Client: The target is a MerR family transcriptional regulator from Actinomycetes: MRIGALSRETGVSPRLLRYYEEQGLLTSFREEGGHRRYGQDAPVVVRRIRTLLAAGLPTKVIRDVLPCASGSGEVLDACTLGHLRDRLAALEQQLTEIRTARDSLAALVAATEHAEQTAPLAGAA

The starting nanobody is: QVQLVESGGGPVEAGGSLRLSCAASGRTLNNYAMAWFRQAPGKEREFLSVLLWRDDFTSIADSVKGRFTMSRDPAKITVYLQMNGLKPEDTAVYYCAAGRLTITWNDESPSSYSDWGQGTQVTVSS

Modelled complex:
Amino acid sequence: MRIGALSRETGVSPRLLRYYEEQGLLTSFREEGGHRRYGQDAPVVVRRIRTLLAAGLPTKVIRDVLPCASGSGEVLDACTLGHLRDRLAALEQQLTEIRTARDSLAALVAATEHAEQTAPLAGAA
Amino acid sequence: QVQLVESGGGPVEAGGSLRLSCAASGRTLNNYAMAWFRQAPGKEREFLSVLLWRDDFTSIADSVKGRFTMSRDPAKITVYLQMNGLKPEDTAVYYCAAGRLTITWNDESPSSYSDWGQGTQVTVSS
């Protein structure tokens, strides 16, 4: 398919599609007449690139893992596991930090509510 | 959200140059795109350029290619638009925008950018 059809199918601008190609993430070939064409799997590859970008992977990491990728773009091959595990571990650490902050705040709310019930206005001393 | 403050606009003679700055704060930009748009009176916002923060990729709209360039200073968390060979038709309010690289993000669409500066006026006299 030509770049216009790929752009329409994926919702990605031709400028960004050319960027993906320049970065080695998306490949094209020339047909007779010199027109640039993309294979029938190009929409899947574009979706895969966008999924990895949304997950926070840098462009150069995406380049390293894409040759291993297969399927519909939601499932990746085992050769990507090191990169995915590293990113997952980073996200899990962030979740742990958020959970710790939430638990600390919940404890402060509970303690403050208890102190209101025992406020000095009721003091008998 | 990302706080954006533009500067560097003003009057300039045709053929002259300006550098616009947009300082960002409030969040880490690792998964953000930064963009410049402009809006002339009575016209829709026009995409000018995009920068992907994580890998410093930049791209310029065809209408201003060769005259405008986009860059960043990561230490100051600032993006720039260098505008050379300015023409009266470049007169507009110039906006800096930031948006997350979501699965549906589109580099040229204003709706893909959640954070906008207040704009800086560029006026090019003949």

Consultant: All structures and binding effects discussed here come from computation rather than measurement.

Client: Numbering sequentially along each chain, the first design puts R54K/T104R into the binder. R54 in CDR2 hydrogen-bonds to the target's L57 backbone, and T104 in CDR3 grazes target R50. What happens?

Consultant: The pair is predicted to weaken binding greatly. No reliable bound structure emerges, and neither substitution can be blamed alone.

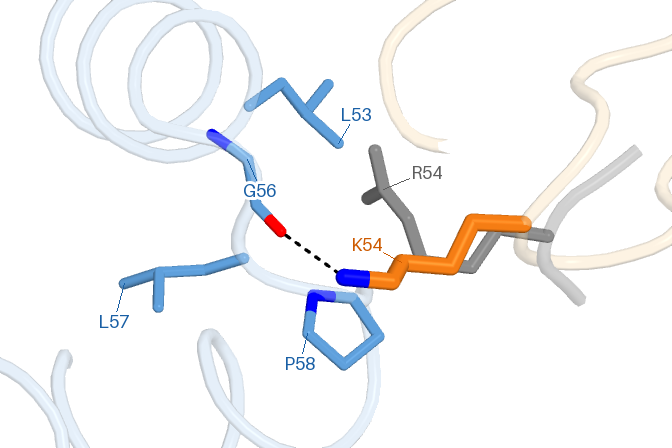
R54K near target L53, G56, L57 and P58, with the old side chain gray, the new one orange and target residues blue. Throughout, dashed lines are the polar contacts of just the one model drawn; the text follows the consensus of the predictions, so the two can differ.

Client: What about L52F? This CDR2 leucine rests against target Y19.

Consultant: Predicted affinity stays about level, so the starting design remains the current lead. Phenylalanine reaches target L16 as well as Y19, suggesting room for a ring but little reward.

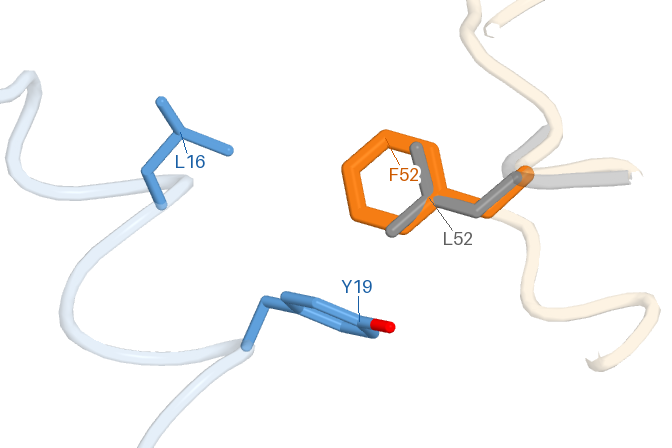
L52F beside target L16 and Y19.

Client: And L52N/E108D, changing that leucine along with the CDR3 glutamate that forms a salt bridge with target R15?

Consultant: This design is predicted to bind far worse, with no credible placement on the target. Polar asparagine may cover Y19 poorly, or the shorter aspartate may struggle to reach R15.

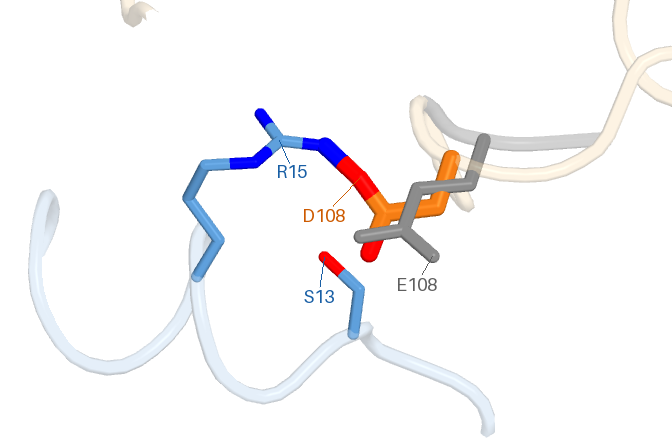
E108D beside target S13 and R15.

Client: I103L/E108L alters the same glutamate, plus a CDR3 isoleucine whose backbone hydrogen-bonds to target R50. How does it fare?

Consultant: Predicted affinity decreases sharply, and the bound arrangement is uncertain. Losing a negative charge beside target R15 is a plausible cause, though I103L may contribute.

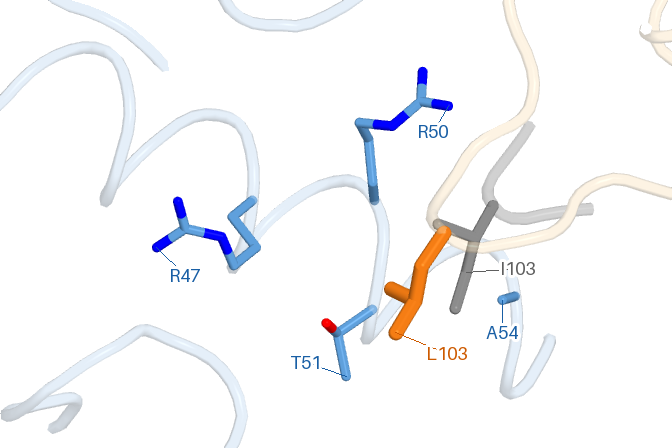
I103L near target R47, R50, T51 and A54.

Client: What does T104D/D107W do? In CDR3, T104 only brushes target R50, while D107 hydrogen-bonds to target S13 and pairs with R15's charge.

Consultant: It is predicted to diminish binding severely, leaving no dependable complex. Bulky, neutral tryptophan probably suits that polar site badly, but the two effects cannot be separated.

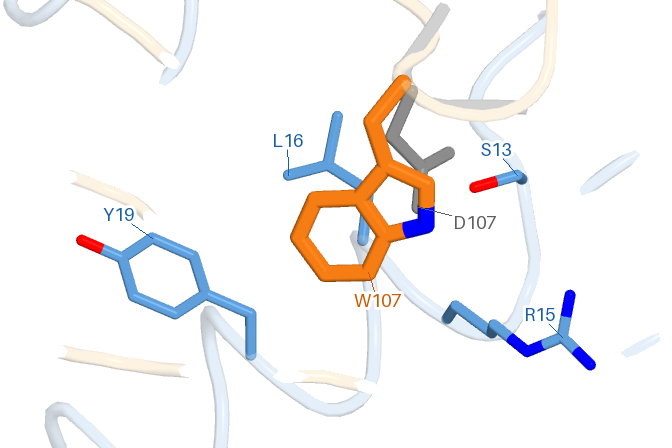
D107W near target S13, R15, L16 and Y19.

Client: And N31I in CDR1, where asparagine skims target L53, A54 and G56?

Consultant: That is predicted to weaken binding. Isoleucine makes no lasting contact. Binder L101, T102 and E108 gain contacts, but R54 loses its bond to target L57 and D107 its salt bridge to target R15. Those indirect losses may outweigh the gains.

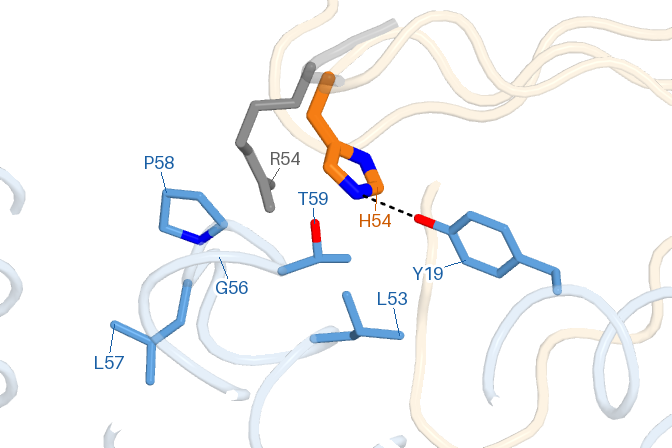
R54H near target Y19, L53, G56, L57, P58 and T59.

Client: Stepping back to the design that precedes N31I, what of R54H/W105Y? R54 bonds to the target's L57 backbone, while W105 in CDR3 lies against target L16 and bonds through its backbone to R50.

Consultant: Predicted binding is essentially unchanged, so the starting design still leads. H54 hydrogen-bonds to target Y19 and touches T59, while Y105 keeps tryptophan's contacts. Binder N106 loses its bond to target G11's backbone. Gains and losses may cancel.

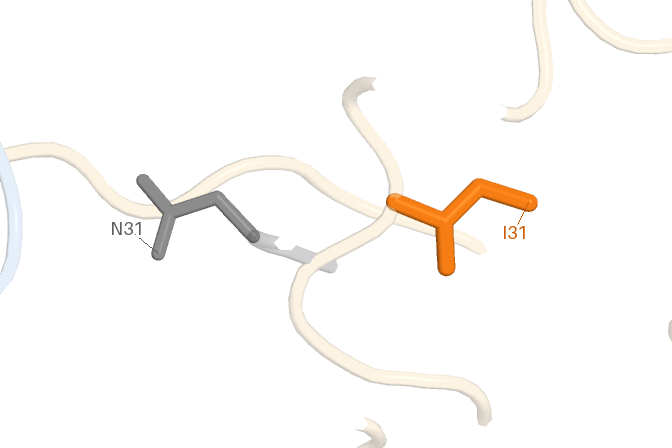
N31I, with the old binder overlaid on the new pose and no target residue close enough to draw.

Client: Next comes L52I/R54Q, replacing the leucine on target Y19 and the arginine bonded to target L57. What is the result?

Consultant: It is predicted to strengthen binding and becomes the current lead. I52 stays on Y19, and Q54 bonds to the target's T59 backbone. Binder D55 and F57 gain packing on target Q23 and E22, respectively, and binder R100 bonds to target A54's backbone, although N106's bond to target G11 disappears. CDR2 may sit more snugly, but this design alone cannot assign the credit.

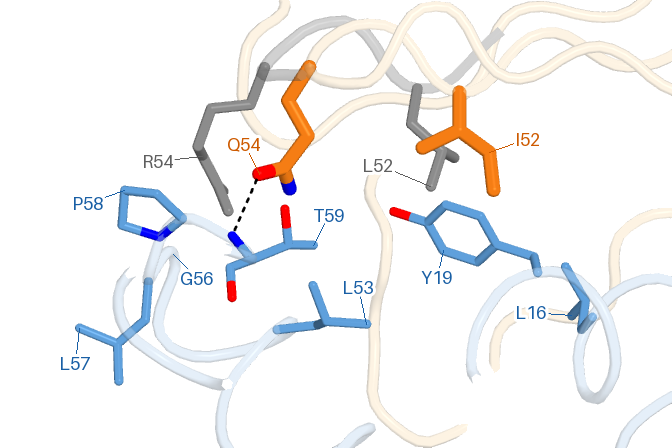
L52I/R54Q amid target L16, Y19, L53, G56, L57, P58 and T59.

Client: Building on that, what about D55T? This CDR2 aspartate hydrogen-bonds to target Y19 and T59, and nestles against both and Q23.

Consultant: Predicted affinity decreases steeply. Threonine keeps the Y19 and Q23 contacts but loses T59. Its single hydroxyl probably cannot link two partners as the carboxylate does.

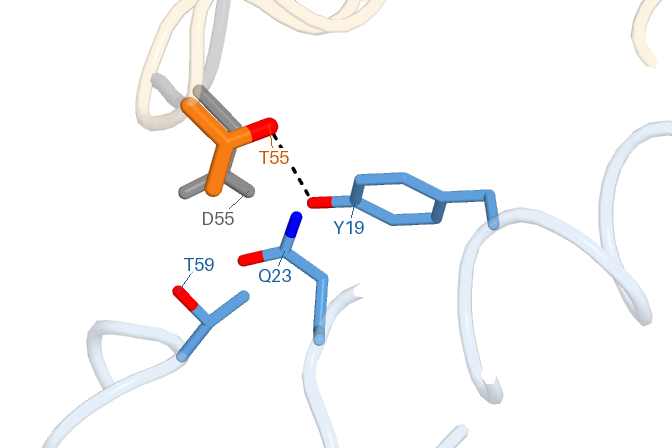
D55T beside target Y19, Q23 and T59.

Client: And F57W, at the CDR2 phenylalanine lying against target Y19 and E22?

Consultant: This substitution is predicted to boost binding and is carried forward. Tryptophan retains both contacts, reaches target R15 and hydrogen-bonds to E22. The likely advantage is a broader ring with an NH donor, which phenylalanine lacks.

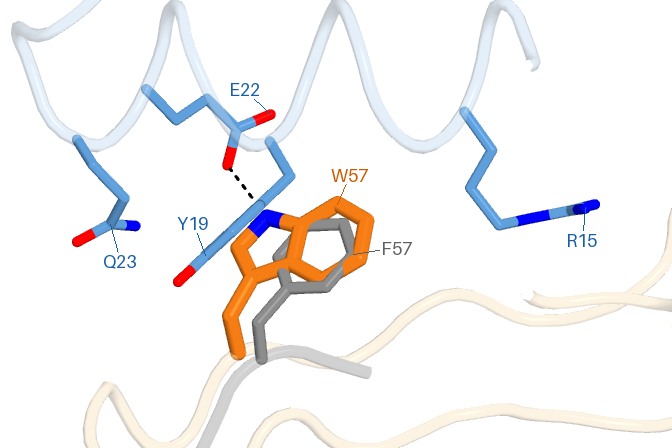
F57W beside target R15, Y19, E22 and Q23.

Client: I52L restores the original leucine where isoleucine now meets target Y19. Does it matter?

Consultant: The design is predicted to bind worse, so isoleucine stays. Leucine still touches Y19, and binder Q54 gains target P58, but D55 loses packing on target Y19 and Q23, and W57 on target E22. Isoleucine's branching near the backbone may help seat its neighbours.

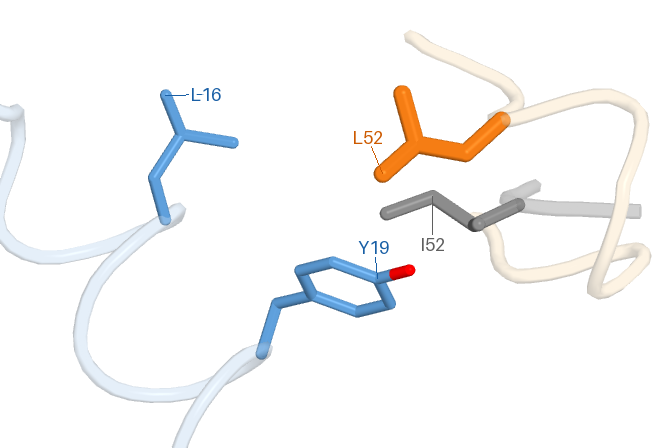
I52L beside target L16 and Y19.

Client: What about W105F? Tryptophan leans on target L16, with its backbone bonded to target R50.

Consultant: Predicted affinity increases, making this the current lead. Phenylalanine keeps the same contacts, so they do not explain the gain. A smaller ring may simply fit more easily.

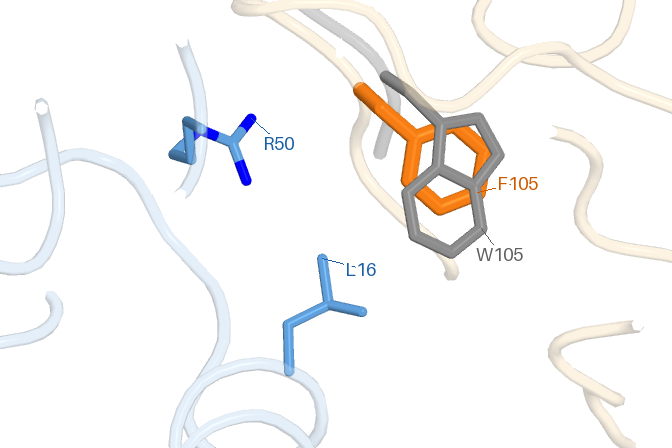
W105F beside target L16 and R50.

Client: How does D107N fare? Aspartate hydrogen-bonds to target S13, touches R15 and L16, and forms a salt bridge with R15.

Consultant: It is predicted to diminish binding. Asparagine preserves the S13 bond and R15 packing, but loses the salt bridge and L16 contact. Since the side chains are similar in size, the missing charge is the likely cause.

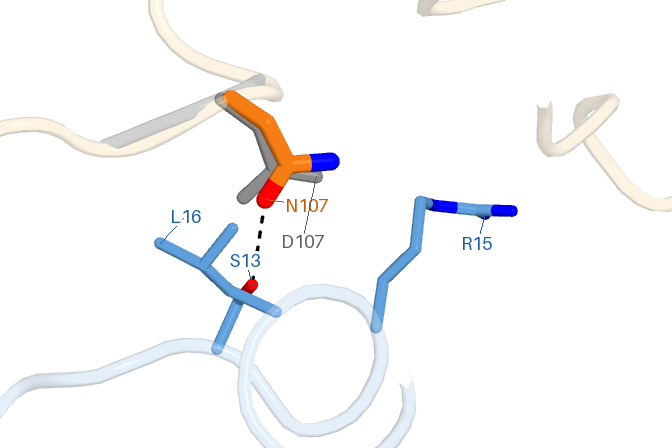
D107N beside target S13, R15 and L16.

Client: Q54R returns arginine to where glutamine bonds to the target's T59 backbone. What follows?

Consultant: Predicted affinity hardly moves, and glutamine stays. Arginine bonds to the backbones of target L53 and L57 and rests on L53, while binder I103 loses contact with target A54. This looks like an even trade, suggesting that L52I drives the earlier paired gain.

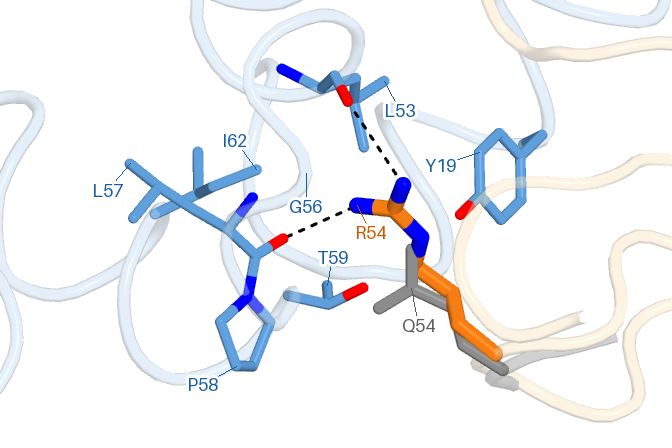
Q54R amid target Y19, L53, G56, L57, P58, T59 and I62.

Client: And D107E, lengthening the acid that contacts target S13, R15 and L16?

Consultant: It is predicted to bind about as well, so the current lead keeps aspartate. Glutamate reproduces the contacts, salt bridge included. Charge appears to matter more here than exact length.

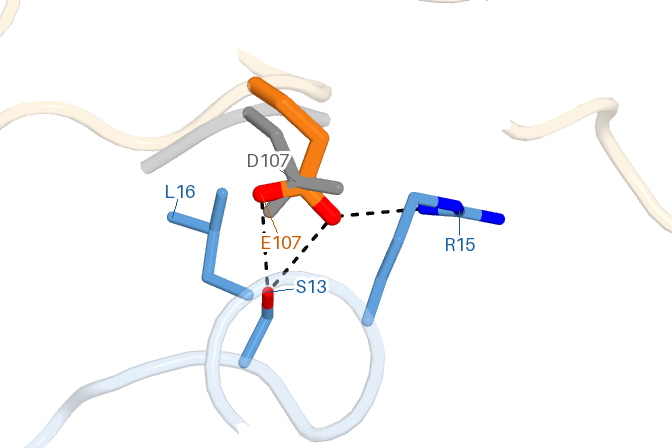
D107E beside target S13, R15 and L16.

Client: What does N31D do? In the current lead, this asparagine hydrogen-bonds to the target's L53 backbone.

Consultant: Predicted binding is much the same, and asparagine is retained. Aspartate gives up that bond and only grazes target R87, so the bond probably contributes little.

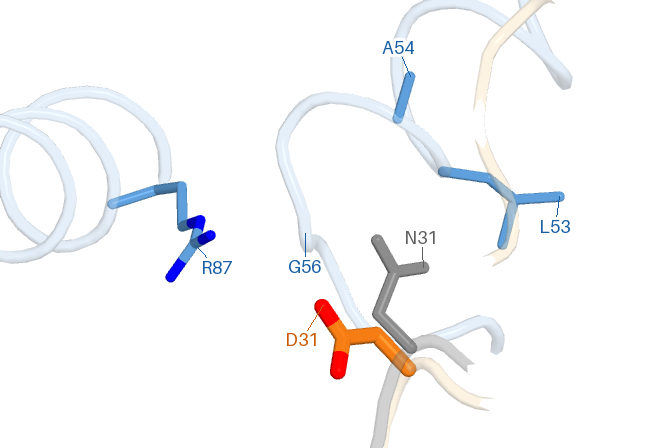
N31D near target L53, A54, G56 and R87.

Client: And W57P, at the tryptophan that spans target R15, Y19 and E22 and hydrogen-bonds to E22?

Consultant: That is predicted to weaken binding drastically, with no trustworthy bound structure. Proline removes the aromatic surface and hydrogen-bond donor, and may also distort the backbone.

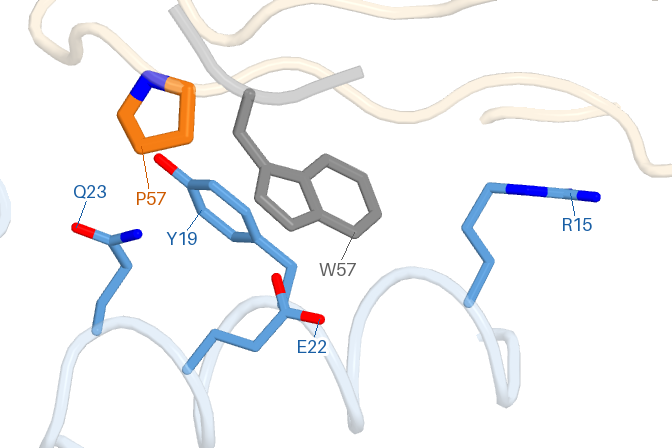
W57P beside target R15, Y19, E22 and Q23.

Client: Which design comes out best overall?

Consultant: The one carrying L52I/R54Q/F57W/W105F has a confidently modelled interface and is predicted to bind far better than the start: QVQLVESGGGPVEAGGSLRLSCAASGRTLNNYAMAWFRQAPGKEREFLSVLIWQDDWTSIADSVKGRFTMSRDPAKITVYLQMNGLKPEDTAVYYCAAGRLTITFNDESPSSYSDWGQGTQVTVSS

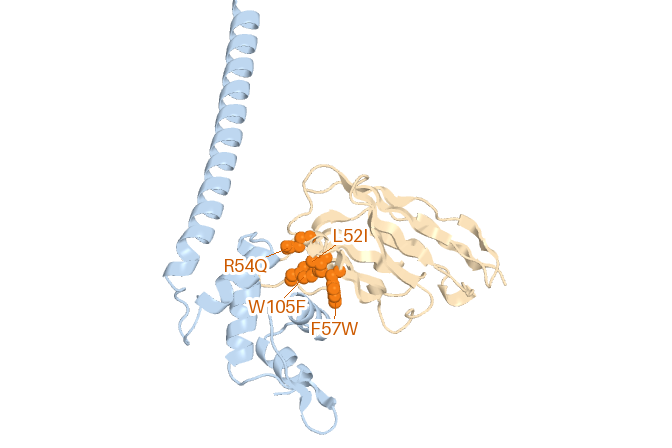
The final complex, with the target pale blue, the binder pale orange and side chains that differ from the start as orange spheres.

Client: So what does this target want from a binder?

Consultant: The predictions favor close packing along the target helix bearing R15, L16, Y19, E22 and Q23. In the binder's CDR2, that means isoleucine at 52 against target Y19, aspartate at 55 linking target Y19 and T59, and tryptophan at 57 bonding to target E22. In CDR3, they favor phenylalanine at 105 against target L16, with the backbones of 103 and 105 holding target R50.

They also favor negative charge around target R15, which binder F47 and S59 contact too. Aspartate or glutamate serves at 107, and glutamate seems worth keeping at 108, although it changes only in paired designs. Position 54 accepts glutamine or arginine, and 31 accepts asparagine or aspartate.

The predictions argue against neutralizing 107, and against threonine at 55, proline at 57 or isoleucine at 31.